User: The surface to cover here is one long helix near the end of the target, plus the tip where two strands meet beside it. The target is a polyketide cyclase / dehydrase and lipid transport protein from Mycobacteriaceae, possibly one domain of it, and the binder is a 65-residue minibinder made of three helices.
Target sequence: MPTVSRTFTVSPPPTVVRDYLVDFAHAEQWDPGTQRCERIDSGPVGEGAYWHRVSRIFGRTAELTSTLDELTDHKVVFVGESRSATSVDTITIEPDGAGSMITYESERHMHGTARLLNPVMKRAVERLVGDTERQLTAVLNDLAEQPDQAGGASR
Starting binder sequence: SFEEEYARIARLAEEASDEDLEKAVRAYERALASGIFDPEDARELQEILELFRRILRRHRRRRRR

Predicted starting complex, target first:
């Protein structure tokens, strides 16, 4: 089963990072493979919140229902489900001076004949995780410069 | 190891339908064409792609008979 892990630092403190990441709709901004990620339920974001996610890689579209499975002061876990795969994304957030140290882990469990793709997916996730790290770092560091920018106010 | 991975994938491929193998071939071709893999990964994926192609050619020859 493909599992990748990256540890990197970002400028905002852990509470800012966590509050940004728990809203999985934001994955449209930081995950290069996510075309759309829309909240399905309503109300405050907490454990059990779930989104419809549309991902695209190598011309293949995957649609998942992703649920916020675990939320603590230091950890956010999303579990995505589809007919062909289960994904588990674990984001651990620790203080690093005035900023944060993030450990991003991604697991993918292919089902049935989609397991023929395991060798490609293992290697693809390893190559693409750097793009995710770069985009997530950029988005989070921009928040540190504009921490109160919510709701699309102009700059 | 790659040897263990190759053996596992070969067993799965022998059990797969031609349709599923054809889909896998196209996915491997698109992935390799993307250019994102280093040479060792590309070589290993190419070996698996050739395995899938060989199995499909064997199955197609049987159907033509």
């Amino acid at each position: 089963m493909p599992t990748v892990s990256r540890t990197f630092t970002v400028s905002p403190p852990p509470t800012v990072v966590r509050d940004y990441l728990v809203d999985f709709a934001h994955a449209e901004q930081w995950d290069p493979g996510t075309q759309r990620c829309e909240r399905i339920d309503s109300g405050p974001v907490g454990e059990g919140a779930y989104w419809h996610r549309v991902s695209r890689i190598f011309g293949r579209t995957a649609e998942l229902t992703s649920t916020l499975d675990e939320l603590t002061d230091h950890k956010v876990v999303f579990v995505g489900e589809s007919r062909s795969a289960t994904s588990v994304d674990t984001i651990t957030i620790e203080p690093d001076g005035a900023g944060s140290m993030i450990t991003y882990e991604s697991e993918r469990h292919m089902h049935g004949t989609a397991r023929l793709l395991n060798p490609v997916m293992k290697r693809a996730v390893e190559r693409l995780v750097g793009d995710t790290e770069r985009q997530l770092t950029a988005v989070l560091n921009d928040l540190a410069e504009q921490p109160d920018q919510a709701g699309g106010a102009s700059r | 190891s790659f040897e263990e991975e190759y053996a596992r994938i070969a067993r799965l491929a022998e059990e797969a339908s031609d349709e599923d193998l054809e889909k896998a071939v196209r996915a491997y071709e698109r992935a390799l064409a993307s250019g994102i893999f280093d040479p060792e990964d590309a070589r290993e994926l190419q070996e698996i792609l050739e395995l899938f192609r060989r199995i499909l050619r064997r199955h197609r020859r049987r159907r033509r008979r």
What does that surface look like, and how does the starting design sit on it?

Model: The target's helix, from T113 to L128, offers greasy residues (L116, L117, P119, V120) alongside positive ones (R115, R123, R127). Next to it, the target's strand tip presents I57, F58 and R60. In the binder, helix 1 places I9 on L116 and P119, and E5 in a salt bridge with R123. Helix 2 runs past both parts of the site: D20 hydrogen-bonds T113, Y28 holds the L116 backbone, and A31 and S34 rest on F58. I36 and F37, in the loop that follows, also cover F58. On helix 3, D41 and E44 pair with R123, while L45, I48 and F52 add greasy contacts. All of this is computed, not measured: the structures are models, and "better" or "worse" means how favourably a structure prediction model rates each variant's interface.

User: The first candidate carries two mutations on helix 2, A27K and A31L. Is binding impaired by the pair?

Model: Yes, it is predicted to be impaired, so the starting design stays the running best. A27 only grazes the target's L117, and K27 makes fuller contact with it. L31 keeps A31's contact with F58 and adds V120. Around them, though, S34 and F37 come off F58, and I36 loses L128. The bulkier side chains may be disturbing their neighbours, but the pair can't be separated here.

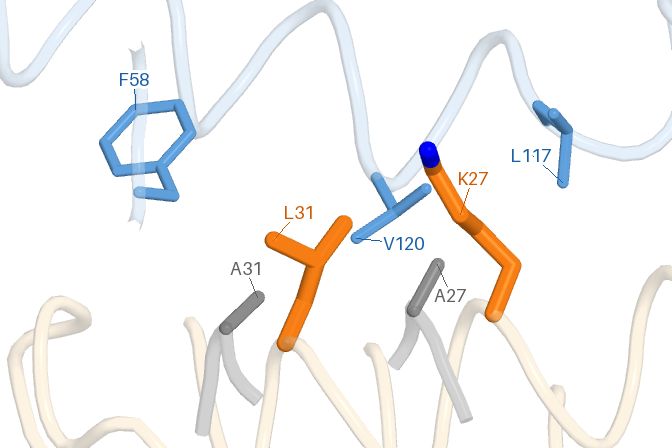
Close-up of A27K and A31L, with the old side chains in gray, the new ones in orange and the target's F58, L117 and V120 in blue. These views use one predicted model apiece and draw its polar contacts as dashes; only those that persist from model to model count as bonds in the text.

User: Next, D20M on helix 2 together with D41Q at the start of helix 3. Is the pair favourable or unfavourable for binding?

Model: Neither; the prediction is about level, and the running best is unchanged. M20 still touches the target's T113 but gives up D20's hydrogen bond to it. Q41 loses D41's salt bridge with R123, yet it hydrogen-bonds the R123 backbone and E126 and also touches R127. Those new polar contacts may offset the lost ones, though the two mutations were only seen together.

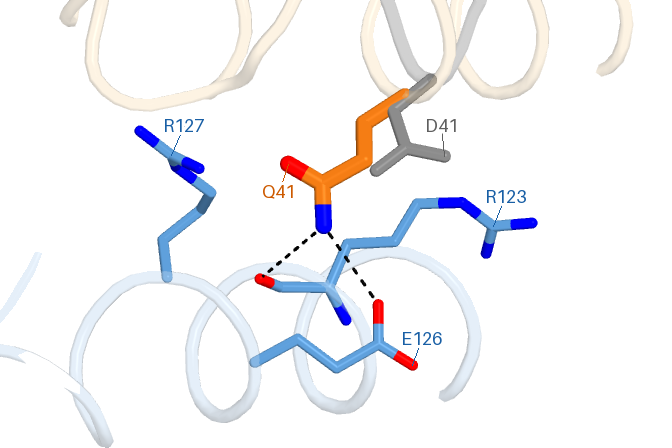
Close-up of D41Q with the target's R123, E126 and R127.

User: What about A24M, a single mutation on helix 2? Does the binder bind the target better with it?

Model: No, worse, according to the model, so A24 stays. A24 rests on the target's L116, and M24 touches both L116 and L117. Meanwhile Y28 loses its contact with L117, and I36 loses R127 and L128. A likely reading is that the longer side chain takes space its neighbours were using.

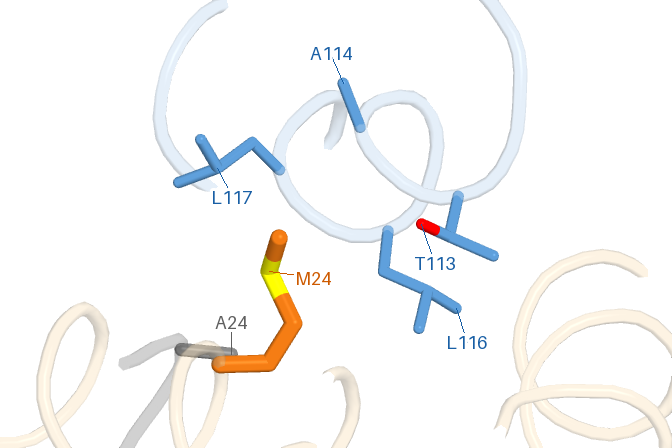
Close-up of A24M with the target's T113, A114, L116 and L117.

User: Back to position 27, this time with an aromatic: A27F. Describe its binding consequence.

Model: Improvement, as predicted, and A27F is carried forward into the running best. Where A27 only brushed the target's L117, F27 reaches I57, F58, R60, L117, V120 and M121, touching both the strand tip and the long helix. A large, greasy ring plausibly suits this mostly greasy patch.

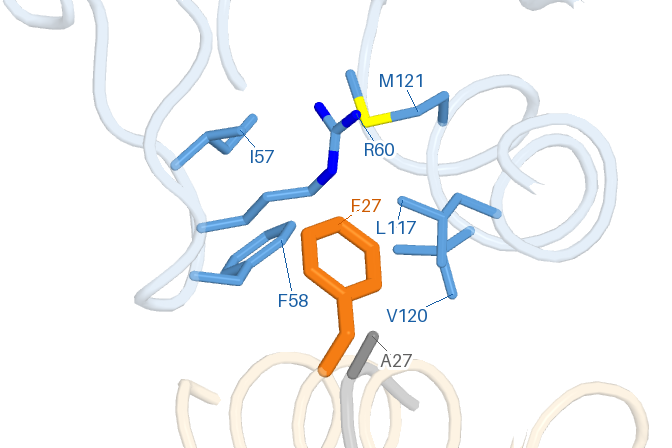
Close-up of A27F with the target's I57, F58, R60, L117, V120 and M121.

User: With F27 now in place, the next candidate has I9R on helix 1 and F27R on helix 2. What do they do to the binder's affinity for the target?

Model: They lower it, by prediction, and the running best keeps I9 and F27. R27 holds on to F58, R60 and L117 but loses I57, V120 and M121, and its positive charge now lies close to the target's R60. R9 still touches P119 and adds L116. I36 also loses a backbone hydrogen bond to R127. Repulsion between like charges at position 27 is a reasonable suspect, though I9R may contribute.

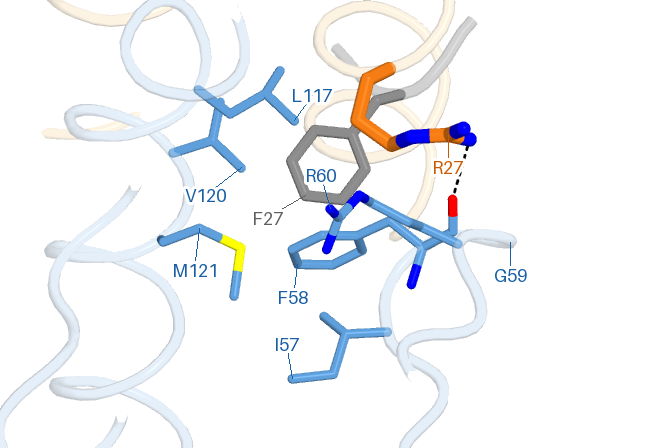
Close-up of F27R with the target's I57, F58, G59, R60, L117, V120 and M121.

User: Then A31S on helix 2 with L45M on helix 3. Is binding impaired by these two?

Model: No, it is predicted to be preserved, at about the level of the running best, which stays as it was. S31 keeps A31's contact with the target's F58 but not the one with V120. M45 still covers V120 and R123 while losing P119, and I36 comes away from A124. Both replacements stay close in size to the originals, which may be why so little changes.

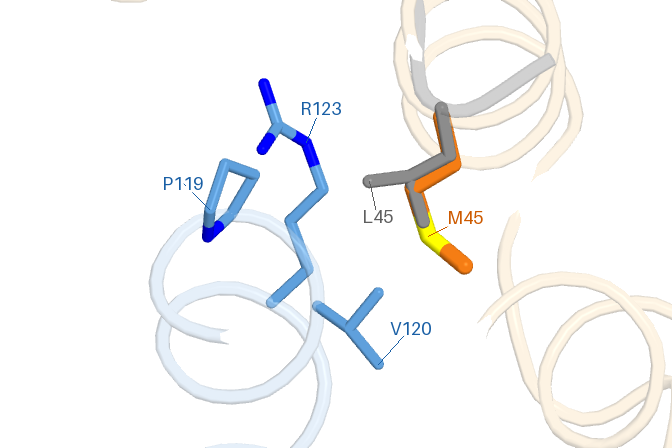
Close-up of L45M with the target's P119, V120 and R123.

User: Now Y28R on helix 2 and D38S in the loop before helix 3. Is that pair favourable or unfavourable?

Model: Unfavourable, and by a wide margin in the prediction; the running best keeps Y28 and D38. Y28 hydrogen-bonds the backbone of the target's L116 and covers L117 and V120, while D38 has only slight contact with R127. With both changed, the model can't place the binder on this site with any certainty, so there are no new contacts to read. Y28 had far more to lose than D38, and a charged arginine is a poor stand-in for an aromatic ring on greasy residues, but the pair was not split.

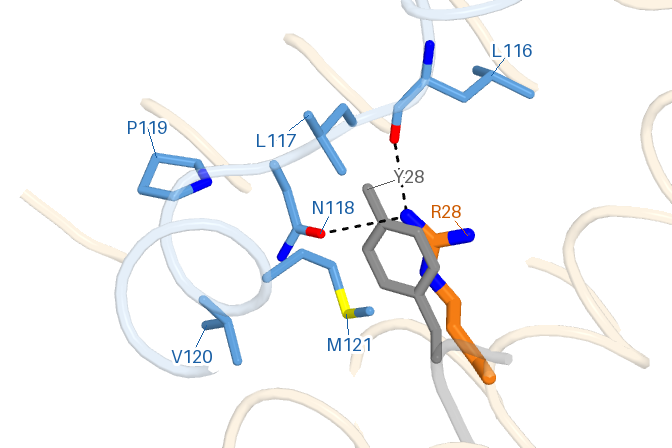
Close-up of Y28R with the target's L116, L117, N118, P119, V120 and M121.

User: On helix 3, F52W swaps one aromatic for another. Does the binder bind better with it?

Model: No, about the same, the model suggests, and F52 stays in the running best. Both F52 and W52 sit against the target's L116. I9 and L12 on helix 1 also come into contact with L116, without a clear gain. One large aromatic seems to do this job about as well as the other.

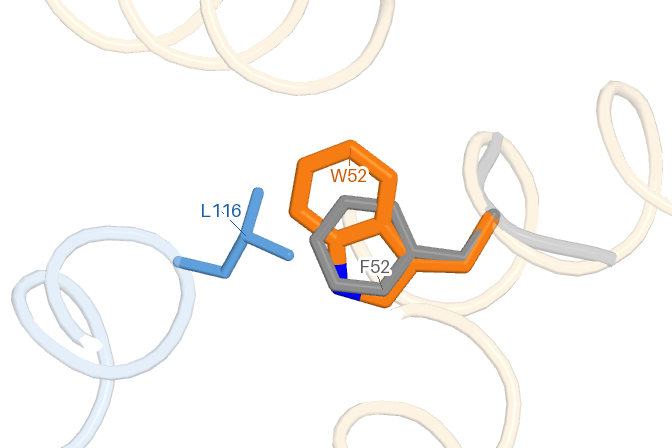
Close-up of F52W with the target's L116.

User: D41S removes a negative charge at the start of helix 3. What is the binding consequence?

Model: None, or nothing the prediction can distinguish; D41 remains in the running best. D41 forms a salt bridge with the target's R123, and S41 merely touches that residue. A31 also loses V120. E5 and E44 still pair with R123, which may be why losing one negative charge costs so little.

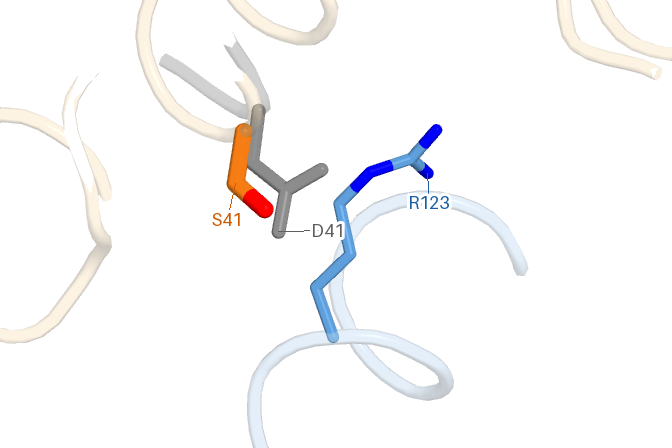
Close-up of D41S with the target's R123.

User: The next candidate combines F27L on helix 2 with E44D on helix 3. What do they do to affinity?

Model: Nothing meaningful; predicted affinity holds steady, and the running best keeps F27 and E44. L27 retains F58, R60, L117, V120 and M121, losing only I57 from F27's set. D44 keeps E44's salt bridge with the target's R123, and A31 loses V120. Leucine is also large and greasy, so it can plausibly fill much of the same role.

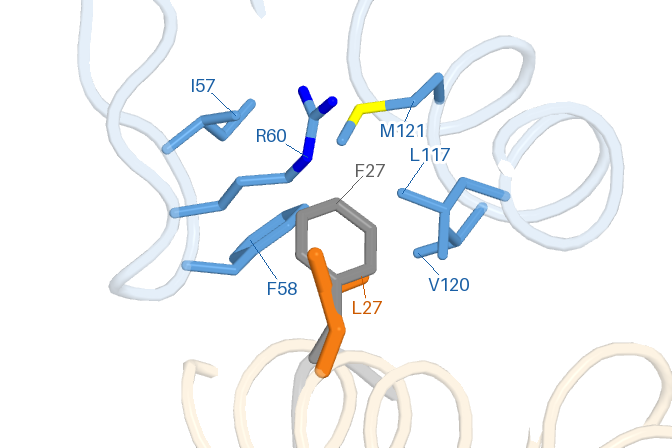
Close-up of F27L with the target's I57, F58, R60, L117, V120 and M121.

User: A31K puts a lysine on helix 2 near the strand tip. Is binding impaired?

Model: Yes, severely, in the model's estimate, so A31 stays. At the position itself things look fine: K31 keeps A31's contacts with the target's F58 and V120 and gains a hydrogen bond to the F58 backbone. The losses are next door, where F27, R30 and S34 all come off F58. The long side chain may be pushing the others away from that ring.

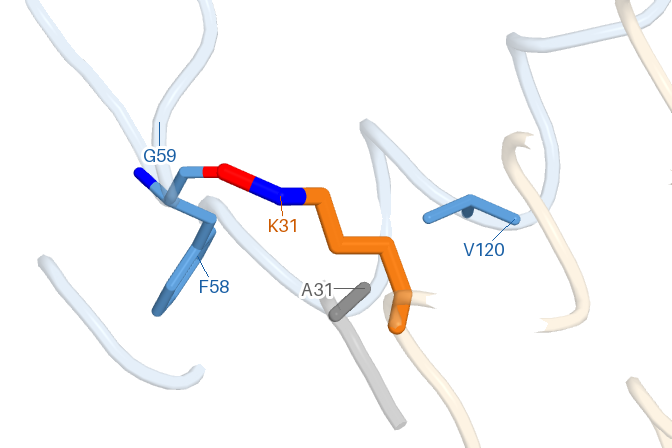
Close-up of A31K with the target's F58, G59 and V120.

User: I48M, on helix 3, trades one greasy side chain for another. Favourable or unfavourable?

Model: Neither; it looks neutral in the prediction, and I48 is retained. I48 and M48 both rest on the target's P119, and I9 picks up L116 as well. The two side chains are similarly greasy, which fits the lack of change.

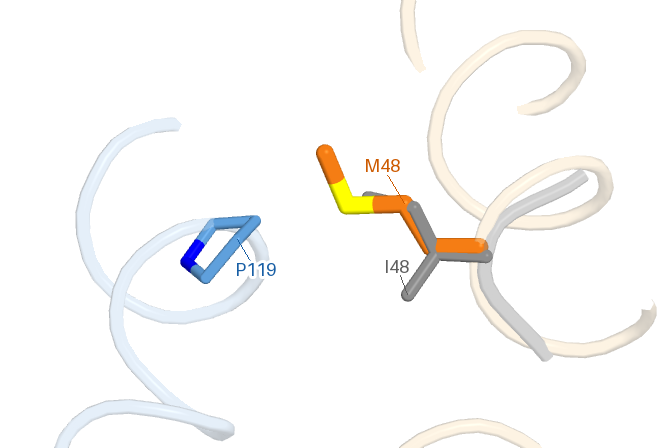
Close-up of I48M with the target's P119.

User: D20E keeps the negative charge on helix 2 but lengthens the side chain. Does the binder bind better?

Model: No, about the same, as far as the model can tell, and D20 stays in the running best. D20 hydrogen-bonds the target's T113 and touches it, whereas E20 keeps only the touch. That hydrogen bond appears to add little by itself.

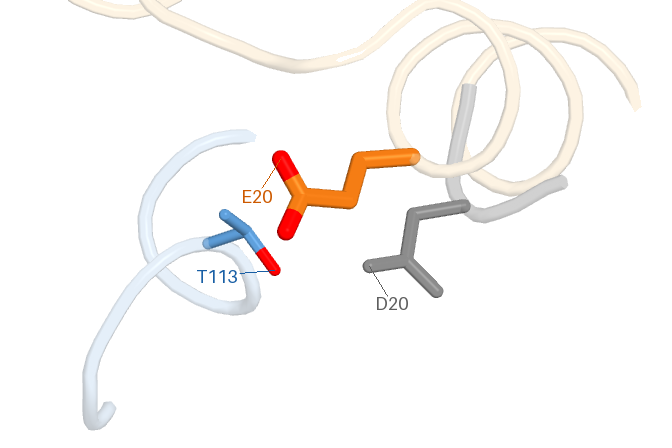
Close-up of D20E with the target's T113.

User: Position 31 again, now with a long uncharged side chain: A31M. A verdict on the consequence?

Model: Decline, and a large one by prediction; the running best keeps A31. M31 touches the target's F58 and V120, just as A31 does, but F27 and R30 lose F58. I9 gains L116 and F37 gains V120, evidently without making up for it. M31 carries no charge, so size is the more likely problem here.

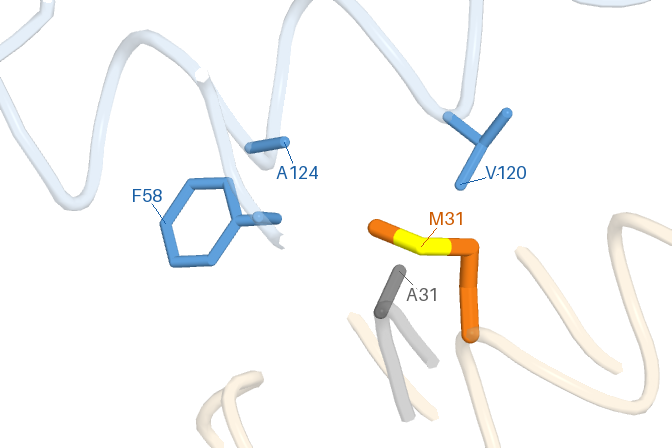
Close-up of A31M with the target's F58, V120 and A124.

User: On helix 1, E5M replaces a charged residue with a greasy one. What does it do to affinity?

Model: Nothing meaningful; the predicted affinity holds steady, and E5 is kept. E5 touches the target's P119 and forms a salt bridge with R123, and M5 keeps only P119. Elsewhere, D41 gains a salt bridge with R127 and I9 reaches L116, which may balance the loss.

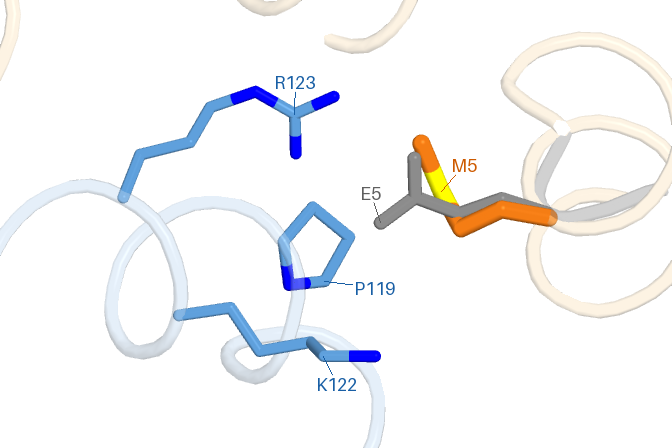
Close-up of E5M with the target's P119, K122 and R123.

User: The next candidate pairs R26D on helix 2 with R63G near the end of helix 3. Is binding impaired?

Model: Not at all; it is predicted to be enhanced, and both mutations are carried forward into the running best. R26 has no lasting contact with the target, but D26 forms a salt bridge with the target's R60. R30 now lies near R60 too, with a like charge, and A31 loses V120. Position 63 has no steady contact before or after. The new pairing of opposite charges is the likeliest source of the gain, but R63G was never tested apart from it.

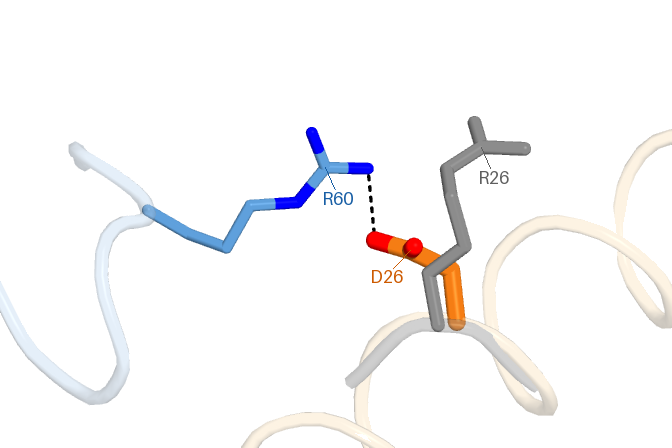
Close-up of R26D with the target's R60.

User: With D26 and G63 in place, D20L brings a greasy residue to position 20. Favourable or unfavourable?

Model: Unfavourable, the model predicts, so D20 stays. L20 still touches the target's T113 and adds L116, but D20's hydrogen bond to T113 is gone. So is the salt bridge between D26 and R60. Since D20E also gave up the hydrogen bond and held level, the lost salt bridge is the more likely reason.

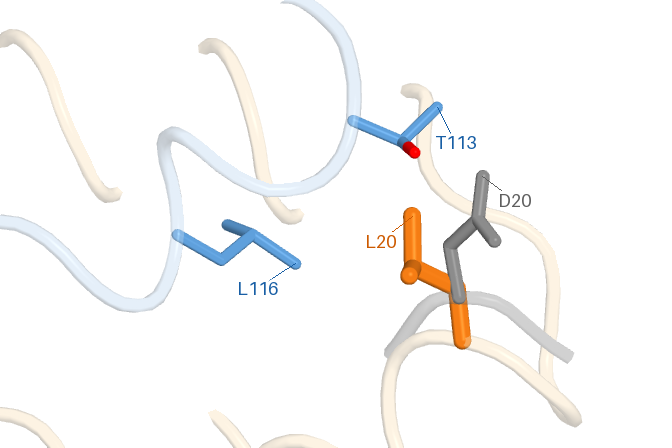
Close-up of D20L with the target's T113 and L116.

User: And F2R, near the start of helix 1? Does the binder bind better with it?

Model: No, about the same, on the model's reading, and F2 stays. F2 has only slight contact with the target's R123, and R2 has no steady contact at all. There is little interface here to gain or lose.

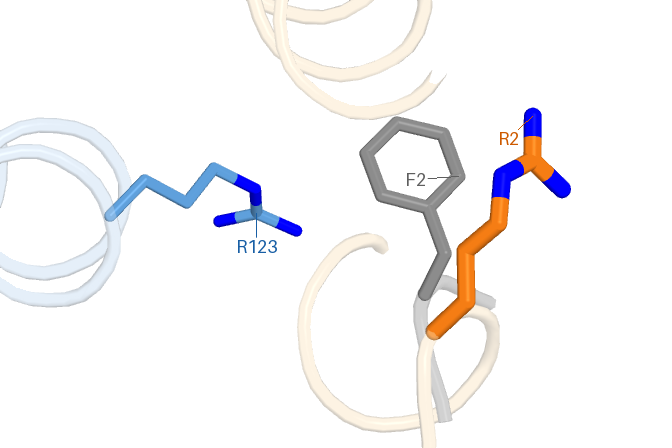
Close-up of F2R with the target's R123.

User: So which design comes out on top, and what separates it from the start?

Model: The overall best carries A27F, R26D and R63G, and is predicted to bind better than the starting design. F27 spans the target's strand tip and long helix, D26 pairs with R60, and most of the original contacts remain.
Final binder sequence: SFEEEYARIARLAEEASDEDLEKAVDFYERALASGIFDPEDARELQEILELFRRILRRHRRRGRR

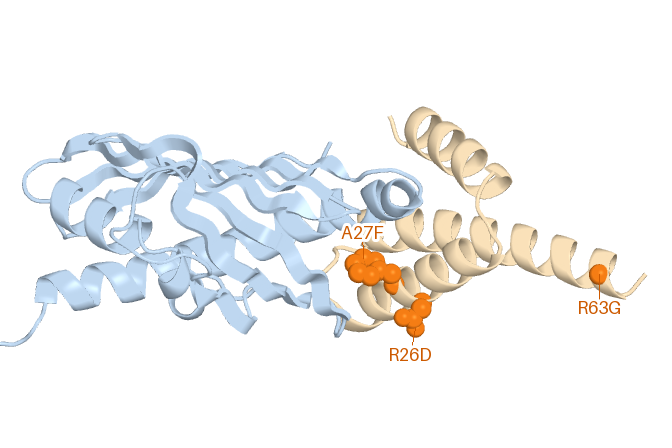
The whole final complex, with the target in pale blue, the binder in pale orange and the side chains that differ from the start shown as orange spheres.

User: What does this target want from a binder, then?

Model: The predictions favor a helix 2 that carries the core of the interface. Position 27 wants a large, greasy side chain across I57, F58, L117, V120 and M121. Phenylalanine does this well, and leucine held level alongside E44D. Lysine and arginine both came out worse there, though each arrived with a second mutation.

Next to it, position 26 favors a negative charge facing the target's R60, with the caveat that R63G came along. Position 28 is best left as tyrosine, which combines a hydrogen bond to the L116 backbone with greasy contact; arginine there, together with D38S, was predicted to be far worse.

Positions 24 and 31 want small residues. Methionine at 24 did worse, and lysine or methionine at 31 did far worse, even though the new side chains touched the target themselves. Serine at 31, paired with L45M, held level. So an added contact is worth little if neighbours lose theirs, above all around F58.

Other positions are more forgiving. Greasy residues at 45, 48 and 52 can be exchanged for similar ones. The acids at 5, 41 and 44 share the target's R123, and losing the charge at 5 or at 41 was tolerated; losing several at once is untested. Position 20 accepts aspartate or glutamate, and methionine held level alongside D41Q, but leucine was worse.

What to avoid is positive charge beside R60, and bulk where helix 2 sits tight against the target. All of this is what the model favors; whether any of these designs really binds remains unknown.